Substitutions in an antibody Fv directed at a DUF6626 family protein

Target, a DUF6626 family protein from Rhodobacterales: MLLMESIYKKLKAESLVENAEAFSQKWCNRSRSWYAVQKCSNSDLSVQAAVACLRRSQARLIISHLQRKRLGSAIDAEIETLRDVISCLEAHLRDKHCILSVVPVEVRKPKML

Starting Fv: VH: QVQLVQSGAEVKKPGSSVKVSCKASGGSISSYAISWVRQAPGQGLEWMGWIISMYGITNYAQKFQGRVIITADESSNTAYMELNSLKSEDTAVYYCAKGPLRYLFYPSAGSIAGLDIWGQGTMVTVSS VL: DIVLTQTPLSLPVSLGDQASISCRSSQSLLDSDGNTYLHWYLQKPGQSPKLLIYKVSNRASGVPDRFSGSGSGTDFTLKISRVEAEDLGVYFCSQDYEITPYTFGAGTKLELK

Co-folded model of the target and the binder:
Amino acid sequence: MLLMESIYKKLKAESLVENAEAFSQKWCNRSRSWYAVQKCSNSDLSVQAAVACLRRSQARLIISHLQRKRLGSAIDAEIETLRDVISCLEAHLRDKHCILSVVPVEVRKPKML
Amino acid sequence: QVQLVQSGAEVKKPGSSVKVSCKASGGSISSYAISWVRQAPGQGLEWMGWIISMYGITNYAQKFQGRVIITADESSNTAYMELNSLKSEDTAVYYCAKGPLRYLFYPSAGSIAGLDIWGQGTMVTVSS
Amino acid sequence: DIVLTQTPLSLPVSLGDQASISCRSSQSLLDSDGNTYLHWYLQKPGQSPKLLIYKVSNRASGVPDRFSGSGSGTDFTLKISRVEAEDLGVYFCSQDYEITPYTFGAGTKLELK
């Protein structure tokens, strides 16, 4: 299973994203059809898409923590899911793209050739 | 080494506004949560709010909601706190202080938390 | 908001004494991640506050071994094994449980008899 598929399914299960088009645009900063095209071609997250998704996941995690004072433990599943997604994206960037630390400082450091 | 340097002391009239700056050096302001904390003369510390500029997220203490605006300018590496509708009770030293963000994403037992670097403070005097 | 109650508010000492400062929280500061988000600051006369202890018992960089923190849940203690002149000032406990909102205890003034 592609990492983007795993992440999409996790986010959808928590109702953090409504559909694949929103995942492409709002989480990966890509065109509406990006997820479908990537899945059809069996292509996974680029550096740019992974960094965008990582930043969106981090921002949502902060908001979830703020909501916890109102919602109590009901938000804990969302928080755990977002931490897992962040961990997977960090591992992907490290293992596939040799980017060792992207949070919260250097999320836009491209590979040097 | 990170440093936070604040703008100079100000004297204001009731009903006016003040905007205090907090310039970071030795690190990017987008890497931190920047809090504003005030201390009235002879009193304790009172948290006003924070900004996480990387994500455009602010959080304000309920007491200051509607009167405080916290912003950041990443190009100048500077955070700002604006307090409106000033009253004599707002006479205080205003501090900016930074906290790390990494423990929110990677909660490990040894990770630093709290406000680890503070600015020098800015005295704001509100007098009729 | 979480209320932090410090006792005593004033603590007169002689140099070389042991000192103990209490902080009690109106609710548990133990987060779902297993950390307890209670911190101690020292404000020396005419200076900004300085982080002393974070997450109950961890000394910040450059903080001498004579400072120790302990406690759990709602009850916390800062101890100074042998008070030195440079330790005089006001001690604040603080919490940032779930990153919102930060609160401070009223402070404990450590002063010479």

The site was largely helical. In the starting model, CDR-H2 covered target residues A59, I62, I63 and L66, CDR-H3 reached from Q58 and L61 across to R83, I86 and E90, and CDR-L3 met H65, L66 and R68. The heavy chain also touched a target loop at V103 to V105.

Antibody residues are marked HC (heavy chain) or LC (light chain), and unmarked residues belong to the target. Numbering is sequential along each chain. Binding was never measured, and every structure and outcome described here came from computational prediction. Each trial was made on, and compared with, the best design at that point, called the reference.

1. LC P101E, in CDR-L3, was expected to enhance affinity. The proline had only grazed K69, and the glutamate found no lasting partner, but the Fv shifted on the target. HC L104 came to rest against H65 and formed a backbone hydrogen bond with R83, while R68 exchanged its salt bridge with LC E98 for one with LC D31. The benefit therefore appeared indirect, perhaps because removing a rigid proline let the loop settle differently. This variant became the reference.

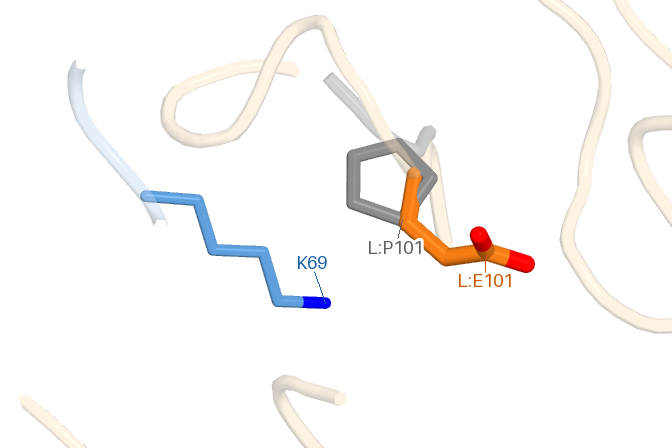
LC P101E near K69, with the old side chain in gray, the new one in orange and the target residue in blue. The close-ups each come from a single predicted structure, whose polar contacts are dashed; some don't hold up in repeat predictions, and the text doesn't count them.

2. With HC S31D and HC Y32I together in CDR-H1, predicted binding was much weaker. The serine had rested on P104 and the tyrosine had brushed E106. The variant could not be placed reliably on the target, so its contacts were unknown. A new acid near E106 or the loss of the aromatic ring might have been responsible, but the pair did not separate these possibilities.

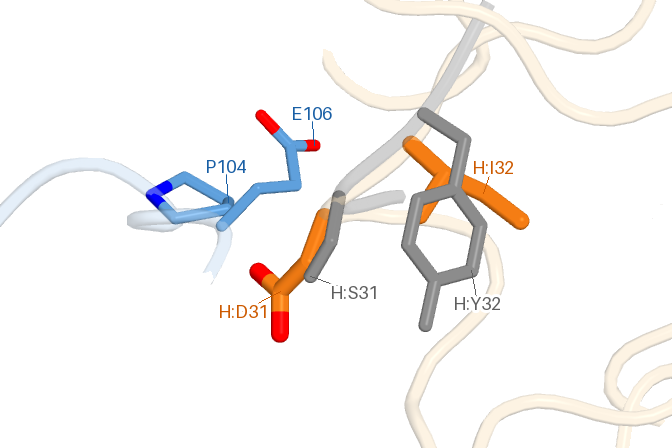
HC S31D and HC Y32I, superimposed on the reference pose, with target P104 and E106.

3. The modelled interface deteriorated with HC N59Y in CDR-H2. Tyrosine lay against L66 just as asparagine had, while nearby HC I57 lost its contact with I63. The larger ring gained no new partner and may have disturbed the fit of the loop along the helix.

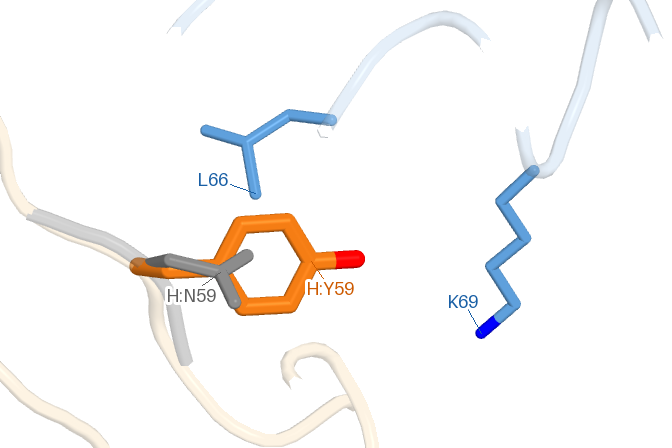
HC N59Y with target L66 and K69.

4. HC R102K and HC Y103L, in CDR-H3, left predicted binding about the same. The lysine lacked the backbone hydrogen bond that the arginine had made with E106. The leucine settled on I62 and H65, whereas the tyrosine had only skimmed R83. As the Fv moved, HC L101 took over from HC I52 on I62, and HC L104 left H65 and R83 for Q58. Gains and losses apparently balanced, and the reference was retained.

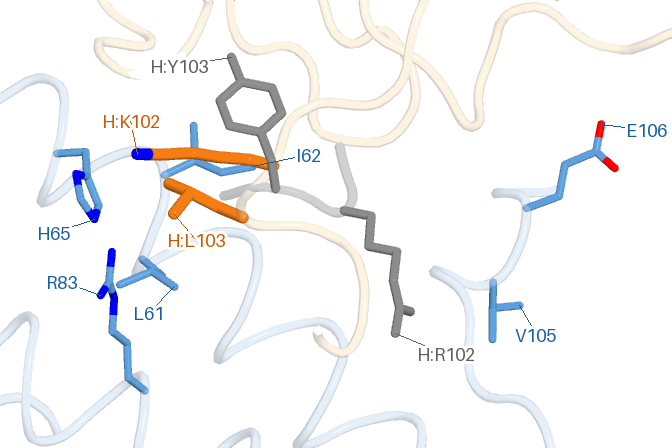
HC R102K and HC Y103L among target L61, I62, H65, R83, V105 and E106.

5. HC Y106H, also in CDR-H3, was expected to have little effect on affinity. The tyrosine had lain against I86 and E90 and hydrogen-bonded to the latter, whereas histidine made only glancing contact with E90. In the shifted complex LC T100 reached K69 and HC L104 left H65. The contacts did not readily explain why so little was lost. The histidine was not carried forward.

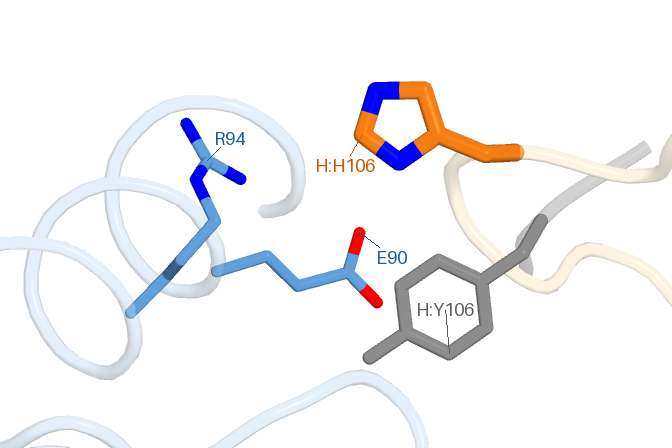
HC Y106H beside target E90 and R94, with the reference overlaid on the new pose.

6. HC S30D, in CDR-H1, was expected to reduce affinity sharply. Neither serine nor aspartate held a steady contact with the target. The Fv nevertheless moved, bringing HC L101 onto P104 and breaking a salt bridge between LC D1 and K69. These changes did not account well for so large an effect, although this trial shared with trial 2 an aspartate introduced into CDR-H1.

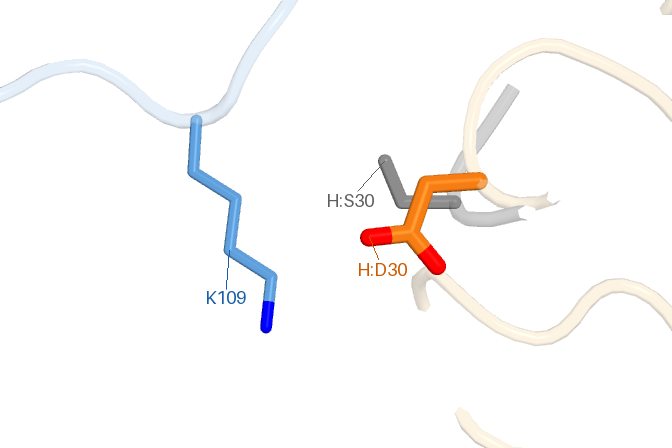
HC S30D with target K109.

7. Predicted binding was weaker after HC Y55M in CDR-H2. The tyrosine had covered Q58, A59 and I62 and hydrogen-bonded to Q58. Methionine still touched Q58 and A59 but lost both the hydrogen bond and I62, and HC I57 parted from I63. This partly polar patch seemed to suit a broad ring bearing a hydroxyl better than a flexible nonpolar chain.

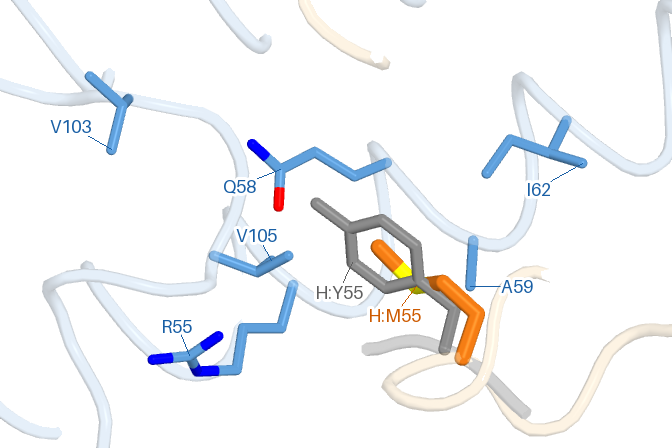
HC Y55M with target R55, Q58, A59, I62, V103 and V105.

8. When HC Y55Q was combined with LC T100D in CDR-L3, the modelled interface deteriorated. Glutamine preserved the partners of the tyrosine, including the hydrogen bond to Q58. The aspartate gave up the threonine's contact with L66 and formed a salt bridge with K69. The Fv shifted, separating HC L104 from H65 and R83, and HC F105 from Q58. This trial alone could not assign the loss to either substitution.

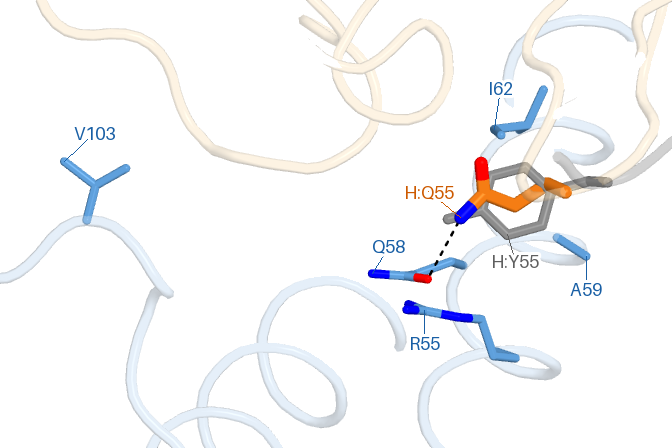
HC Y55Q with target R55, Q58, A59, I62 and V103.

9. HC S31T in CDR-H1 and HC S111N in CDR-H3 made no appreciable difference to predicted binding. Threonine sat on P104 as serine had, consistent with room there for a small hydroxyl-bearing side chain. The asparagine lost only a marginal contact with R108. Neither substitution was adopted.

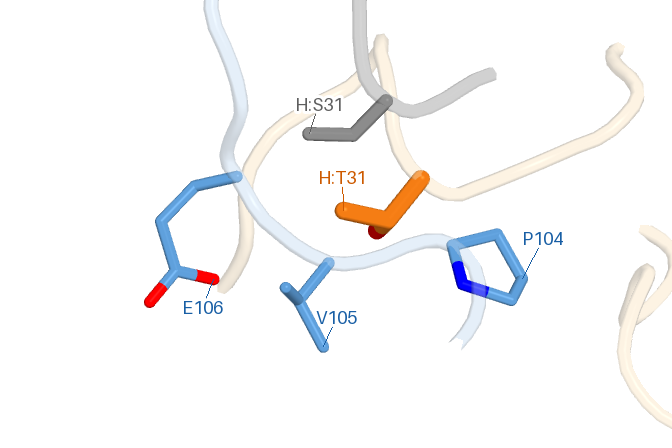
HC S31T beside target P104, V105 and E106.

10. HC I112A in CDR-H3, paired with LC T100D, was expected to reduce affinity. Alanine lost the isoleucine's contact with R108, and the aspartate again exchanged L66 for K69, this time without a salt bridge. HC L104 and HC F105 lost the same partners as in trial 8. That repetition suggested a role for the shared aspartate, but left the cost of the alanine unknown.

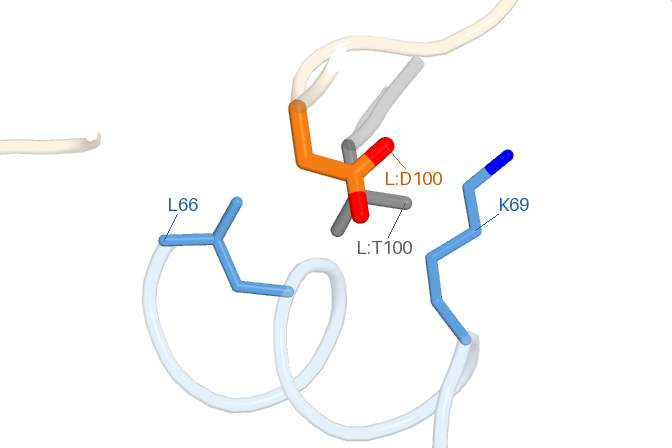
LC T100D, from the pair with HC I112A, beside target L66 and K69.

11. LC T100D alone gave weaker predicted binding. The contact with L66 was replaced by a salt bridge to K69, HC L104 moved from H65 and R83 to Q58, and HC F105 lost Q58. The aspartate was thus sufficient for the kind of loss seen in trials 8 and 10. A carboxylate is a poor neighbour for leucine, and its attraction to the lysine may have drawn the Fv away from a better overall fit.

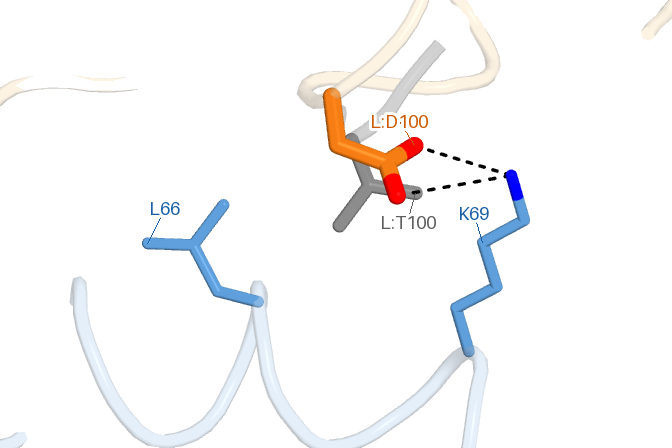
LC T100D alone, beside target L66 and K69.

12. The modelled interface was essentially unchanged by HC A109E in CDR-H3. Neither alanine nor glutamate engaged the target steadily, so the added charge was probably tolerated because it lay outside the contact surface. The reference stayed as it was.

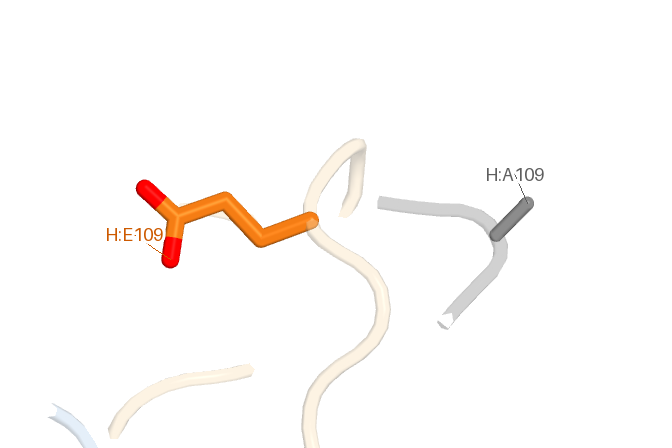
HC A109E, with the reference overlaid on the new pose and no target residue near enough to draw.

13. With LC E98L and LC T100S in CDR-L3, the modelled interface improved. The glutamate, which had lost its salt bridge to R68 in trial 1, had been resting against K69. Leucine contacted both R68 and K69, and neighbouring LC Y97 also settled against R68. Serine kept the threonine's contact with L66. Arginine and lysine have long aliphatic stems that can accept a nonpolar partner, which offered a plausible explanation, although neither substitution was tested alone. Both entered the new reference.

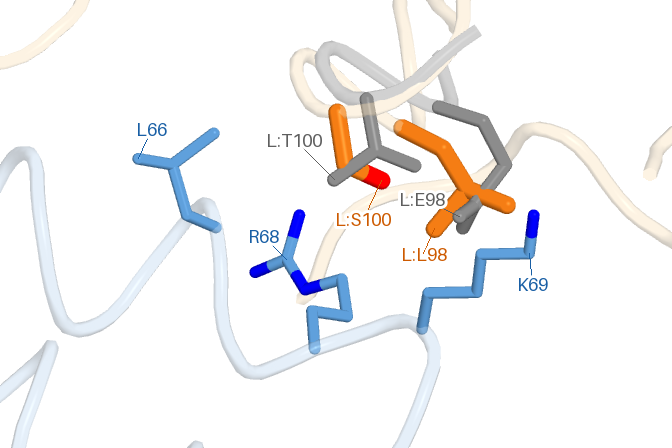
LC E98L and LC T100S with target L66, R68 and K69.

14. LC S32V in CDR-L1 and LC S100K in CDR-L3 made predicted binding far weaker. Valine could not reproduce the serine's hydrogen bond to E80 and only brushed D76 and E80. The lysine kept contact with L66 but also lay against the like-charged K69. The Fv shifted, and CDR-H3 rearranged much as in trial 11. The lost hydrogen bond, charge repulsion or both could have contributed.

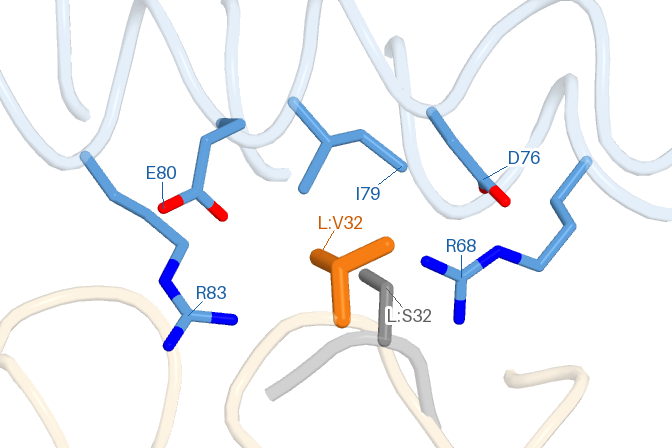
LC S32V with target R68, D76, I79, E80 and R83.

15. HC L101Y and HC F105Y, both in CDR-H3, were expected to reduce affinity. HC position 101 had no stable contact before or after. The phenylalanine had nestled among Q58, L61, I62 and I86, but its replacement scarcely reached I86. HC L104 lost H65 and R83, and HC Y106 lost I86. An added hydroxyl probably fitted poorly in this largely nonpolar patch, though an indirect effect of HC L101Y could not be excluded.

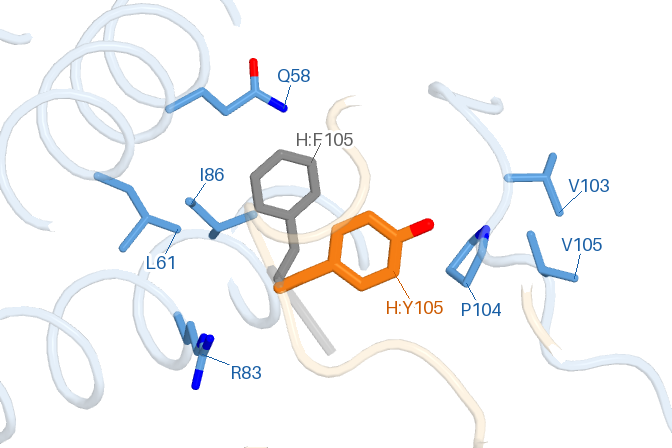
HC F105Y with target Q58, L61, R83, I86 and V103 to V105.

16. The modelled interface deteriorated markedly with HC I52P in CDR-H2. Proline still touched I62, as isoleucine had, but the Fv moved, HC W50 lost L66, and HC L104 left H65 and R83 for Q58 and I62. Proline restricts the backbone and lacks an amide hydrogen, so it may have distorted the segment that presented HC W50 to the helix.

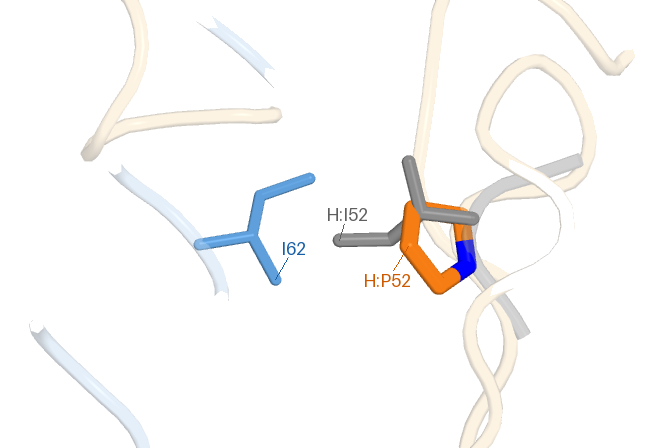
HC I52P beside target I62, with the reference overlaid on the new pose.

17. After HC Y106I in CDR-H3, predicted binding was weaker. Isoleucine lay against R83 instead of I86 and E90, and the hydrogen bond to E90 disappeared. In the shifted complex HC Y55 no longer rested on Q58, and HC L104 lost H65 and R83. Since histidine had been tolerated in trial 5 without that hydrogen bond, a flat, polar ring may have mattered more than the bond itself.

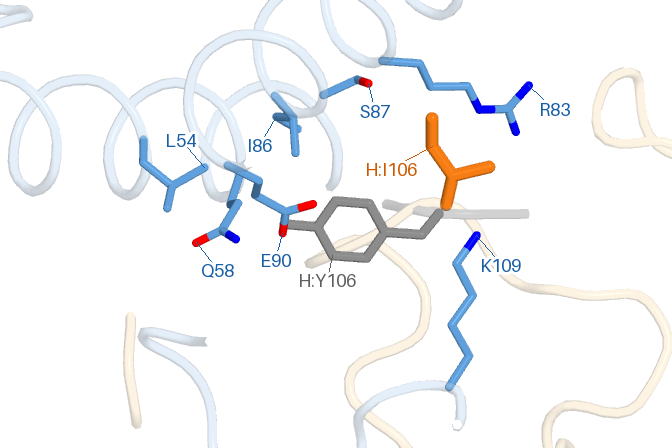
HC Y106I with target L54, Q58, R83, I86, S87, E90 and K109.

The best design was that of trial 13, carrying LC E98L, LC T100S and LC P101E with an unaltered heavy chain. Its interface was modelled with confidence, and its predicted binding was much stronger than that of the starting Fv.

Final Fv: VH: QVQLVQSGAEVKKPGSSVKVSCKASGGSISSYAISWVRQAPGQGLEWMGWIISMYGITNYAQKFQGRVIITADESSNTAYMELNSLKSEDTAVYYCAKGPLRYLFYPSAGSIAGLDIWGQGTMVTVSS VL: DIVLTQTPLSLPVSLGDQASISCRSSQSLLDSDGNTYLHWYLQKPGQSPKLLIYKVSNRASGVPDRFSGSGSGTDFTLKISRVEAEDLGVYFCSQDYLISEYTFGAGTKLELK

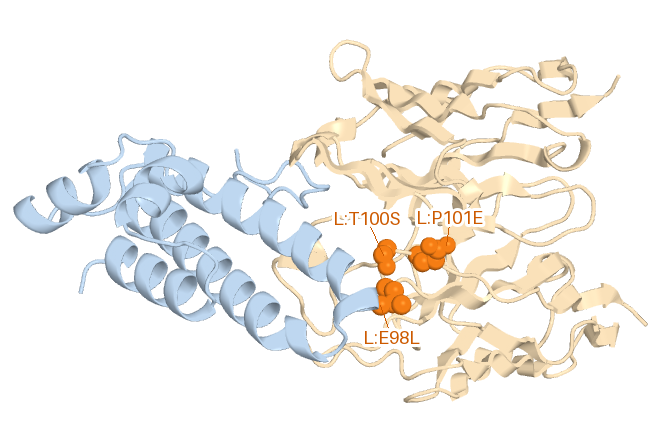
The final complex, with the target in pale blue, the Fv in pale orange and the side chains that differ from the start as orange spheres.

The predictions favored a binder that covered the nonpolar helical face with aromatic and aliphatic side chains: HC I52 and HC I57 around I62 and I63, HC W50 and LC I99 on L66, and HC F105 among Q58, L61, I62 and I86. Beside this core they favored rings with polar groups, namely tyrosine at HC 55 against Q58 and tyrosine or histidine at HC 106 near E90. Serine or threonine served at HC 31 against P104. The contacts of HC L104 with H65 and R83 vanished in many poorer variants, but trial 4 suggested that others could replace them.

At the charged edge of the site, the favored design paired LC D1 with K69, LC D31 with R68, LC D33 with R83 and LC S32 with E80. In CDR-L3, the predictions preferred glutamate to proline at LC 101, and leucine at LC 98 together with a small, neutral serine at LC 100. They disfavored aspartate at HC 30 or LC 100, proline at HC 52, methionine at HC 55, tyrosine at HC 59 and isoleucine at HC 106. On the less certain evidence of paired substitutions, they also argued against aspartate at HC 31, tyrosine at HC 105, valine at LC 32 and lysine at LC 100.